# Reading a nanobody interface with a bacterial ABM domain-containing protein

Target, a bacterial ABM domain-containing protein: MGTITIFARMSVEPENVPQVKPLAEEGCRAVRDQPGTLTYDWHYSDEHGTLVVLETYADSAAHIAHMQAEGHGEMMGSLMALIGSIEFYVLGEPTADHAAMLSAVPGAQFYSELANK

Starting binder, a nanobody (VHH): QVQLQESGGGLVQPGGSLRLSCAASGLPLYFYRASWYRQAPGKERELVATTSPSGSSTQYADSVKGRFTISRDNAKNTVSLQMNSLKPEDTAVYYCNLSARLRDGREEYWGQGTQVTVSS

Backbone model:
Amino acid sequence: MGTITIFARMSVEPENVPQVKPLAEEGCRAVRDQPGTLTYDWHYSDEHGTLVVLETYADSAAHIAHMQAEGHGEMMGSLMALIGSIEFYVLGEPTADHAAMLSAVPGAQFYSELANK
Amino acid sequence: QVQLQESGGGLVQPGGSLRLSCAASGLPLYFYRASWYRQAPGKERELVATTSPSGSSTQYADSVKGRFTISRDNAKNTVSLQMNSLKPEDTAVYYCNLSARLRDGREEYWGQGTQVTVSS
Repeated sequence: MGTITIFARMSVEPENVPQVKPLAEEGCRAVRDQPGTLTYDWHYSDEHGTLVVLETYADSAAHIAHMQAEGHGEMMGSLMALIGSIEFYVLGEPTADHAAMLSAVPGAQFYSELANK
Repeated sequence: QVQLQESGGGLVQPGGSLRLSCAASGLPLYFYRASWYRQAPGKERELVATTSPSGSSTQYADSVKGRFTISRDNAKNTVSLQMNSLKPEDTAVYYCNLSARLRDGREEYWGQGTQVTVSS
């Protein structure tokens, strides 16, 4: 029952970055009202043409609440229309119901903790 | 368990209209490009219409432009195809398709299909 970390990597053509940025800013503002969303960081590399999003949640319930927040689905749909491909990594020990939800994310891959400090 | 369930097919006269619906369960629709394909007996399956994950972009086969409209409701997890001015050559099994590009491939889901028959 530890934290859940999400790492998403998405290809984004440079011409679409101006449209992605306001979505990222909207998402970052929205998570201010979600105490279980511990980190929510968006980064883009011009060199790699790649958007990376790193998210940490207190537990499965926190991530489920994040996904169910008003406006989340609409923002995600707009984001998915602006990207080429997606890689989606789930790190930690999600609950069974949470893992079932995450398995529906394209290309979701699950990694259990091997070690921590 | 991802399931795509098409509905709304049937028999209609030339010039008539039908609305197809695809209900998705087991996944959030907003991750996927949604498409309608059709296949007539003895022919290859062909793309009819496609829409981006947000619904902001659409494309149509030349044979249906101006007559068919694809739409999606991500909140209800449904995709629709409004078919107007139907012609006998529109007779086919229509399939709902959801797809997403991955780094090394594609993830796709298909419905079972719904029959549309345009005949006098």

The site spans a target helix around Met76 and Met80, a strand around Ile86, and the stretch from Ala104 to Gly107. The binder's first binding loop, CDR1, reaches the methionines and Pro106, CDR2 meets the helix, and CDR3 touches the strand and Gly107.

All structures and binding outcomes here are computed predictions, not measurements. Numbering is sequential along each chain and follows no antibody scheme. Every change is in the binder, and each mutant is built on and compared with the template, the best design so far.

## Phenylalanine 31 to tyrosine

What is the net effect on binding of changing phenylalanine 31 to tyrosine?

Prediction: A net gain.

Both rings sit against the target's Met76, Met80, Val105 and Pro106, a greasy patch suited to aromatic side chains. The added hydroxyl finds no new partner, so the contacts leave the gain unexplained. This mutant becomes the template.

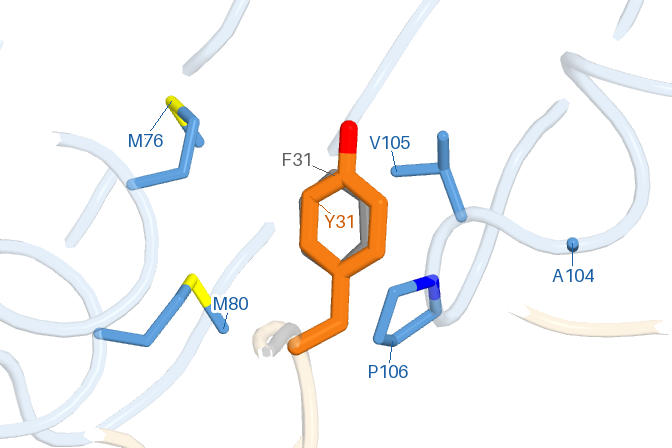
Phenylalanine 31 to tyrosine beside target Met76, Met80 and Pro106, with the old side chain gray, the new one orange and target residues blue. Here and below, any dashes link polar atoms that lie close in one sampled model; some don't hold up in repeat predictions, and the text doesn't count them.

## Tyrosine 32 to phenylalanine

How does tyrosine 32 to phenylalanine affect binding strength?

Prediction: It is essentially unaffected.

This CDR1 ring still rests on target Pro106 but loses its hydrogen bond to the backbone of target Ala104. That bond appears dispensable here. The template keeps Tyr32.

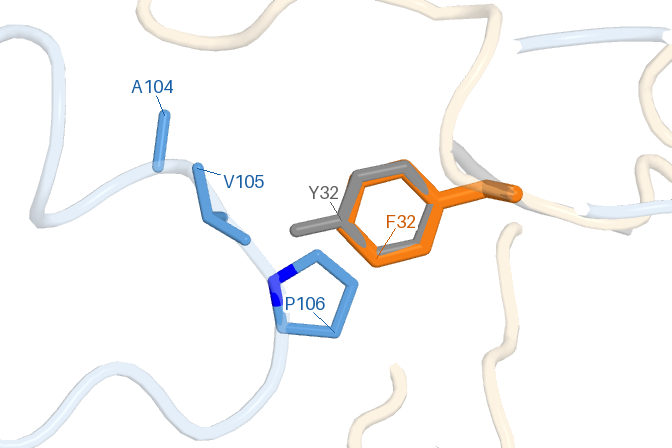
Tyrosine 32 to phenylalanine near target Ala104, Val105 and Pro106.

## Tyrosine 32 to serine

Consider tyrosine 32 to serine. Does it raise, lower or preserve binding?

Prediction: It lowers it sharply.

No reliable bound arrangement emerges. Serine has a hydroxyl but little bulk, and since phenylalanine is tolerated, the ring against target Pro106 is probably what matters.

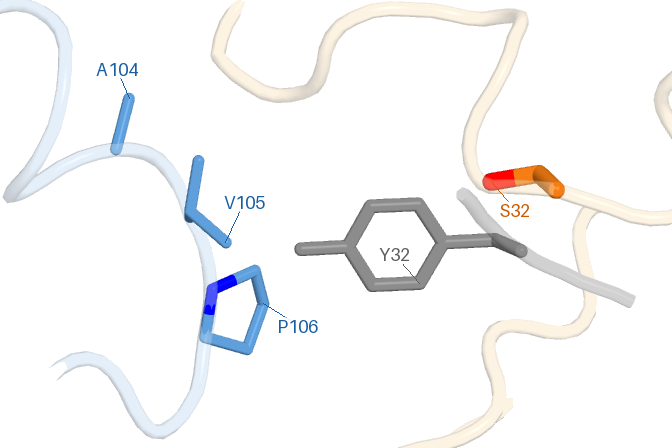
Tyrosine 32 to serine near target Ala104, Val105 and Pro106.

## Tyrosine 31 to phenylalanine, leucine 102 to valine, glutamate 107 to aspartate

Is the Phe31, Val102, Asp107 mutant a better or worse binder than the template, or the same?

Prediction: About the same.

Phe31 keeps the same neighbors. In CDR3, Val102 still covers target Pro106 and Gly107, while Asp107 retains the hydrogen bond to the Gly107 backbone and also touches Pro106. These conservative changes may offset one another, and none is kept.

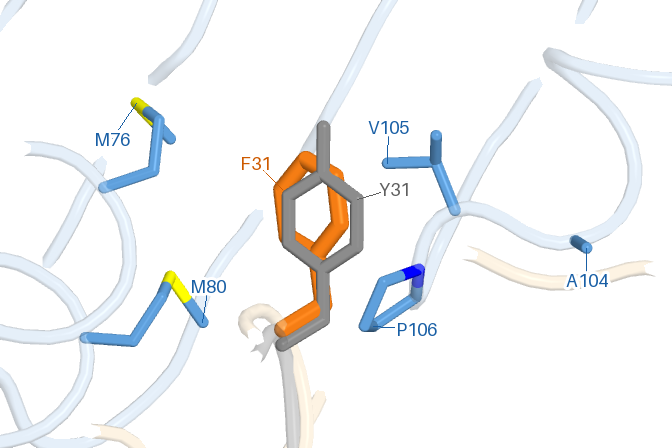
Tyrosine 31 to phenylalanine beside target Met76, Met80 and Pro106.

## Tyrosine 31 to phenylalanine, arginine 103 to glycine, glutamate 107 to asparagine

Do Phe31, Gly103 and Asn107 together improve the fit to the target?

Prediction: No, binding worsens greatly.

Phe31 holds its patch, but Gly103 gives up the salt bridge to target Glu87, and Asn107 bonds to the backbone of target Ala104 instead of Gly107. The binder shifts, losing contacts with target Ala81 and Ser85 while its Tyr30 reaches target His72. Disturbed CDR3 anchoring is a plausible cause.

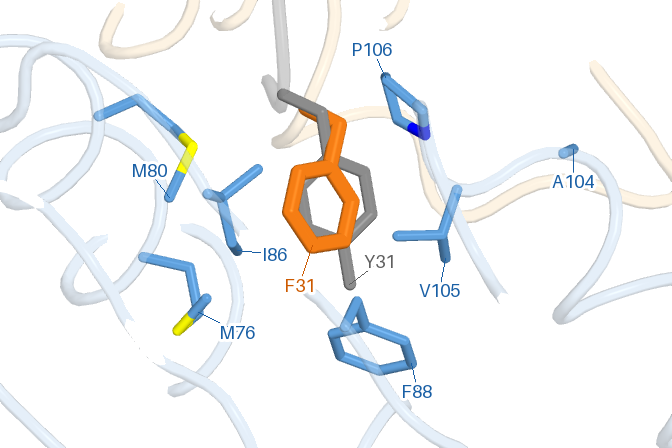
Tyrosine 31 to phenylalanine among target Met76, Met80, Ile86 and Pro106.

## Serine 56 to arginine

What net effect does serine 56 to arginine have on binding?

Prediction: No appreciable effect.

In CDR2, Ser56 only grazes target Ala81, whereas the longer arginine hydrogen-bonds to target Ser78. A bond at the rim competes with water, which may be why it adds little. The template stays.

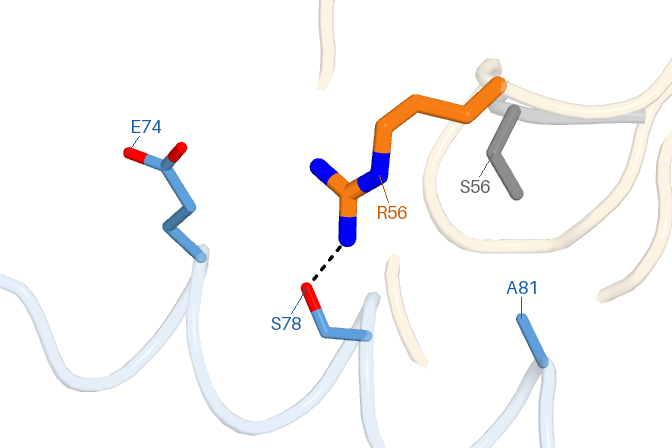
Serine 56 to arginine near target Glu74, Ser78 and Ala81.

## Tyrosine 30 to histidine, tyrosine 32 to methionine, leucine 102 to phenylalanine

What impact do His30, Met32 and Phe102 have on binding strength?

Prediction: It decreases steeply.

The complex cannot be modelled with confidence. In the template, Tyr30 lies on target Gly73 and Met76, while Tyr32 and Leu102 both meet target Pro106. Losing the ring at 32 is a likely contributor, though the other changes may matter too.

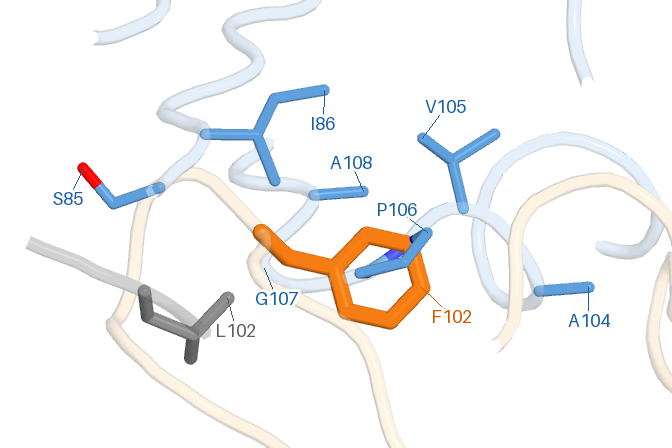
Leucine 102 to phenylalanine, overlaid on the template's pose near target Ile86, Pro106 and Gly107.

## Tyrosine 31 to arginine, tyrosine 32 to leucine, leucine 102 to phenylalanine

Consider Arg31, Leu32 and Phe102 together. Do they raise, lower or preserve binding?

Prediction: They lower it greatly.

Again the binder finds no convincing placement. Arginine would bring charge to the target's methionine patch, leucine lacks a flat face for target Pro106, and phenylalanine could crowd the same proline. Their effects cannot be separated.

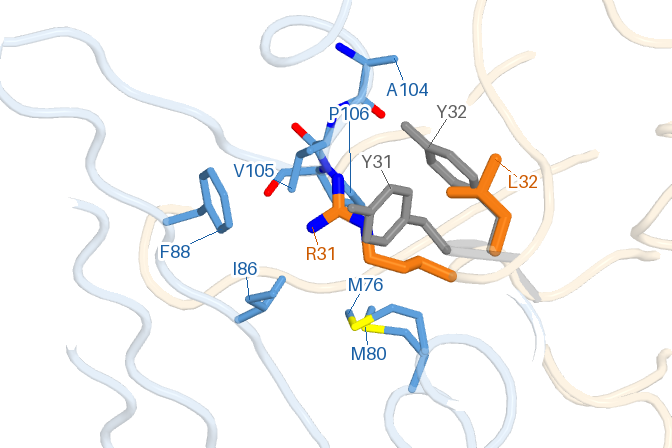
Tyrosine 31 to arginine and tyrosine 32 to leucine, overlaid on the template's pose near target Met76, Met80 and Pro106.

## Leucine 27 to lysine, tyrosine 31 to phenylalanine, arginine 103 to leucine

Does the Lys27, Phe31, Leu103 mutant bind better than the template, worse or the same?

Prediction: Much worse.

Lys27 in CDR1 gains a hydrogen bond to the backbone of target Ser103. However, Phe31 slips from target Met76 toward Ala104, and the binder's Tyr32 loses its hydrogen bond. Leu103 sets a greasy side chain against charged target Glu87, where a salt bridge had been. The new bond apparently cannot compensate.

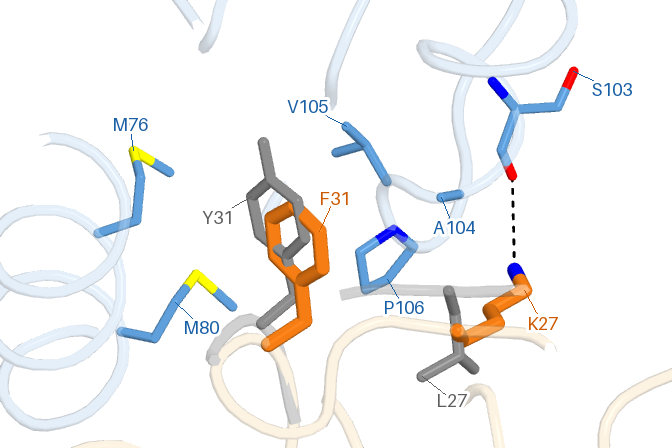
Tyrosine 31 to phenylalanine and leucine 27 to lysine near target Met76, Met80, Ser103 and Ala104.

## Tyrosine 31 to tryptophan, serine 56 to arginine, arginine 103 to serine

Do Trp31, Arg56 and Ser103 improve complementarity with the target?

Prediction: Yes, binding improves.

Trp31 keeps the tyrosine's contacts and extends to target Ile86 and Phe88, suggesting that its double ring fills the hollow better. The binder's Ser103 replaces the salt bridge to target Glu87 with a hydrogen bond and removes a positive charge near target Arg9. Arg56 only brushes target Ser78. No single change can take the credit, and all three enter the template.

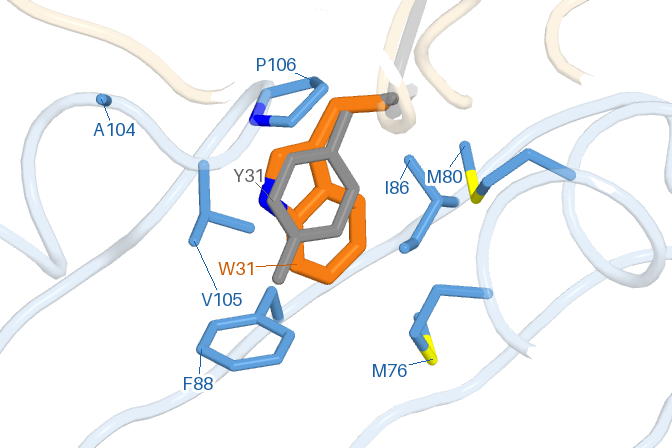
Tyrosine 31 to tryptophan among target Met76, Met80, Ile86, Phe88 and Pro106.

## Tyrosine 30 to arginine, leucine 102 to phenylalanine, serine 103 to asparagine

What is the net effect on binding of adding Arg30, Phe102 and Asn103?

Prediction: A large net loss.

No dependable pose appears. The changes replace a ring on target Gly73 and Met76, enlarge the residue on target Pro106, and alter the partner of target Glu87. Phe102 recurs in mutants without a stable placement, which makes it a suspect, but it never appears alone.

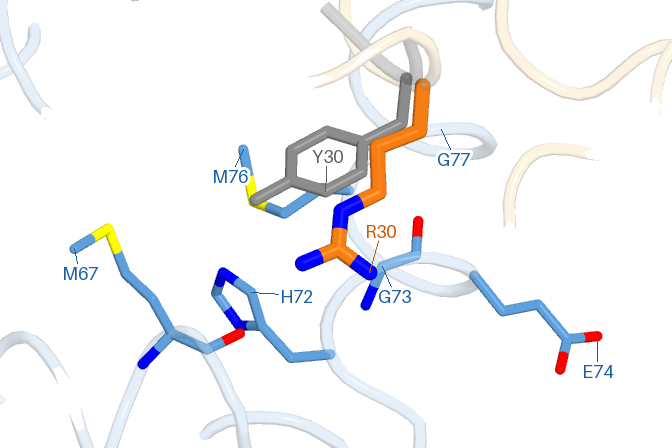
Tyrosine 30 to arginine, overlaid on the template's pose near target His72, Gly73 and Met76.

## Leucine 27 to valine, tyrosine 32 to isoleucine, serine 54 to isoleucine

How do Val27, Ile32 and Ile54 affect binding strength?

Prediction: It falls sharply.

Val27 remains peripheral. Ile32 touches target Ala104 but leaves Pro106, while Ile54 in CDR2 trades a backbone hydrogen bond with target Gly77 for packing on Ile83 and Gly84. The binder moves, and its Trp31 leaves target Met76, Ile86 and Pro106 for Met67 and Leu102. Tryptophan seems to depend on its neighbors to stay seated.

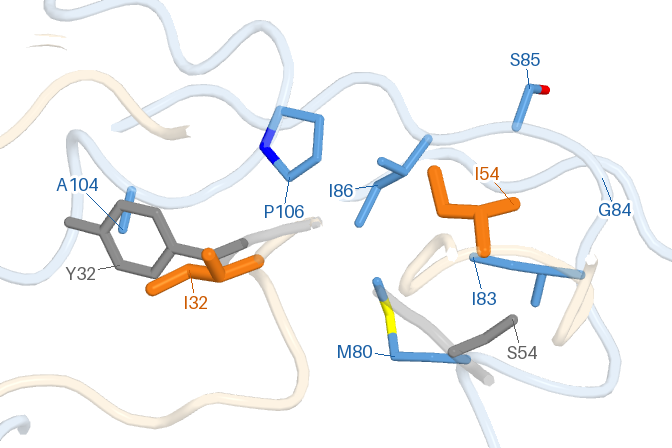
Serine 54 to isoleucine and tyrosine 32 to isoleucine near target Ile83, Gly84, Ala104 and Pro106, with the old binder overlaid on the new pose.

## Glycine 26 to leucine, leucine 27 to glycine, serine 52 to tyrosine

Consider Leu26, Gly27 and Tyr52. Do they raise, lower or preserve binding?

Prediction: They lower it.

Leu26 settles against target Ala104, Gly27 makes only glancing contact, and Tyr52 in CDR2 loses serine's faint touch on target Ala81. The contacts do not account for the decline, though moving a glycine might change the shape CDR1 prefers.

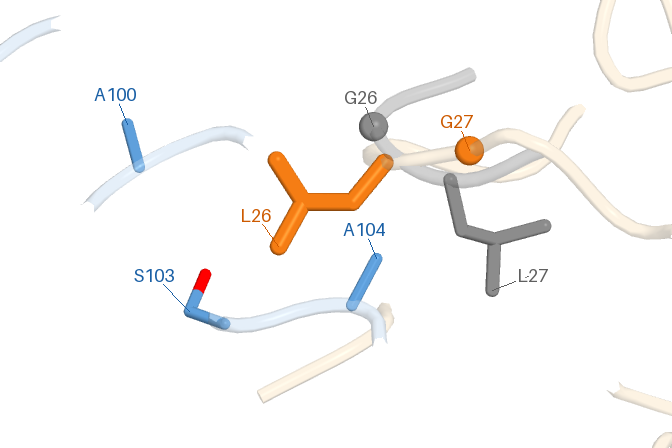
Glycine 26 to leucine and leucine 27 to glycine near target Ala100, Ser103 and Ala104.

## Serine 52 to asparagine, serine 54 to aspartate, arginine 106 to valine

Is the Asn52, Asp54, Val106 mutant better, worse or the same at binding?

Prediction: Better.

Asp54 lies against target Ser78 and Ala81 in place of the backbone bond to Gly77. A short polar side chain may suit this helix surface. Asn52 just skims target Ala81, and binder position 106 in CDR3 makes no lasting contact before or after, so any contribution there is probably indirect. All three changes join the template.

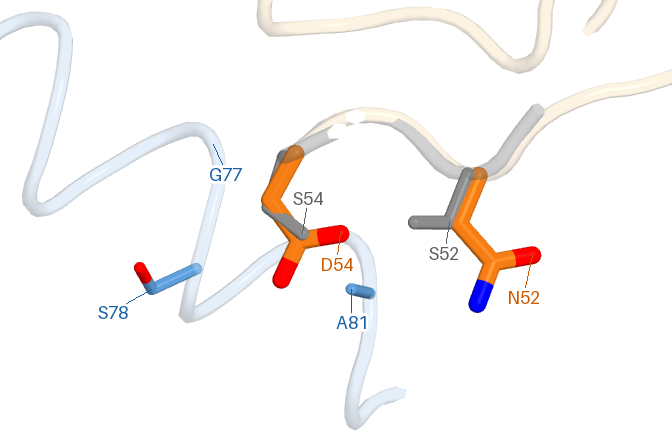
Serine 54 to aspartate and serine 52 to asparagine near target Gly77, Ser78 and Ala81.

## Alanine 100 to leucine, leucine 102 to threonine, serine 103 to arginine

Do Leu100, Thr102 and Arg103 make the interface fit better?

Prediction: No, binding worsens considerably.

Leu100 reaches target Ile86 as well as Pro106, but the binder's Trp31 loses that proline, perhaps through crowding. Thr102 no longer covers target Gly107, and the binder's Glu107 loses its hydrogen bond there. Arg103 restores the salt bridge to target Glu87, along with the like charge near Arg9, without rescuing the mutant.

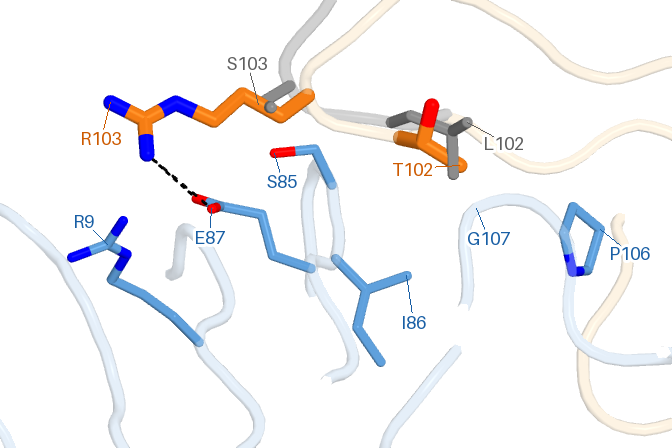
Serine 103 to arginine and leucine 102 to threonine near target Arg9, Glu87, Pro106 and Gly107.

## Tyrosine 32 to serine, arginine 101 to methionine, serine 103 to aspartate

What net effect do Ser32, Met101 and Asp103 have on binding?

Prediction: A heavy net loss.

No trustworthy complex forms. Ser32 alone does this in an earlier template, so it may suffice here. Asp103 could also repel target Glu87. The template's Arg101 leans on target Ser85 and pairs backbones with Ile86, but the cost of replacing it remains unknown.

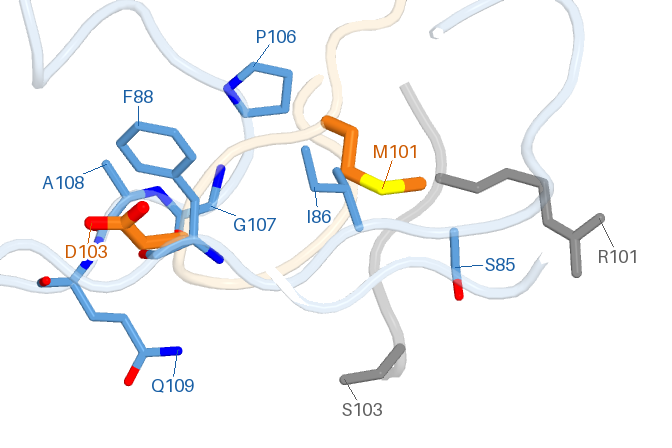
Arginine 101 to methionine and serine 103 to aspartate, overlaid on the template's pose near target Ser85, Ile86 and Phe88.

## Tryptophan 31 to tyrosine, asparagine 52 to glutamate, aspartate 54 to tyrosine

What happens to binding strength with Tyr31, Glu52 and Tyr54?

Prediction: It decreases greatly.

Tyr31 gives up target Met76, Ile86 and Phe88. Tyr54 leaves target Ala81 to lie along Glu74, Gly77 and Ser78, while Glu52 stays marginal. The extra helix contact apparently fails to make up for a less filled hollow.

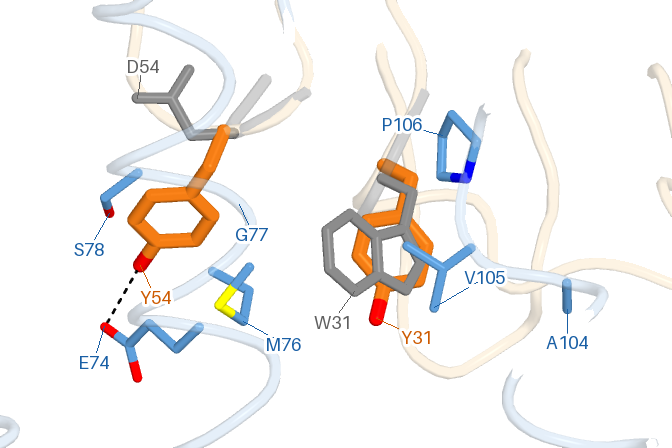
Tryptophan 31 to tyrosine and aspartate 54 to tyrosine near target Glu74, Met76, Ser78 and Pro106.

## Glycine 26 to aspartate, tyrosine 30 to histidine, aspartate 54 to glycine

Consider Asp26, His30 and Gly54. Do they raise, lower or preserve binding?

Prediction: They lower it substantially.

Asp26 hardly meets the target, and His30 keeps tyrosine's contacts with target Gly73 and Met76. Gly54 regains the backbone bond to target Gly77 but abandons Ser78 and Ala81. The binder's unchanged Trp31 loses target Ile86 and Phe88, and this shallower seating may explain the drop.

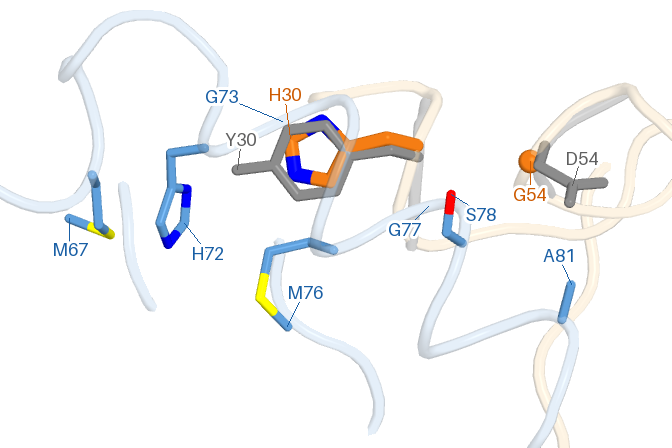
Tyrosine 30 to histidine and aspartate 54 to glycine near target Gly73, Met76, Gly77 and Ser78.

## The resulting design

The best design differs from the start by Trp31, Asn52, Asp54, Arg56, Ser103 and Val106. It is predicted to bind far better, with a confidently modelled interface.

Final binder: QVQLQESGGGLVQPGGSLRLSCAASGLPLYWYRASWYRQAPGKERELVATTNPDGRSTQYADSVKGRFTISRDNAKNTVSLQMNSLKPEDTAVYYCNLSARLSDGVEEYWGQGTQVTVSS

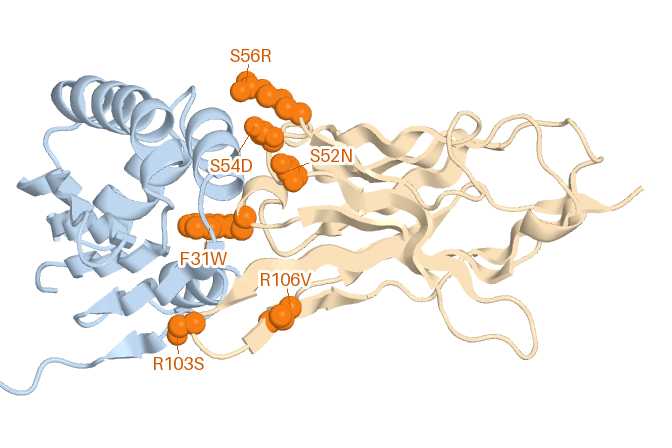
The final complex, with the target pale blue, the binder pale orange and side chains that differ from the start as orange spheres.

## What this target wants

The predictions favor an aromatic core in CDR1. Binder position 31 does best with a large ring, with tryptophan reaching target Met76, Met80, Ile86, Phe88, Val105 and Pro106. Position 32 needs a ring against target Pro106, and its hydroxyl looks optional. Tyr30 covers target Gly73 and Met76.

Around that core, the favored binder sets Pro53 and a short polar Asp54 against the target helix. In CDR3, it uses a small Ala100 and an aliphatic residue at 102 beside target Pro106, the backbone of 101 against target Ile86, and an acidic residue at 107 bonded to the backbone of target Gly107. Serine suffices at binder position 103, so the salt bridge to target Glu87 appears unnecessary.

The predictions most clearly discourage removing the ring at binder position 32. On evidence from combined changes only, they also disfavor charge at 31, replacing Tyr30, and bulky side chains at 54, 100 or 102. New contacts at the rim are not expected to repay any loosening of the aromatic core.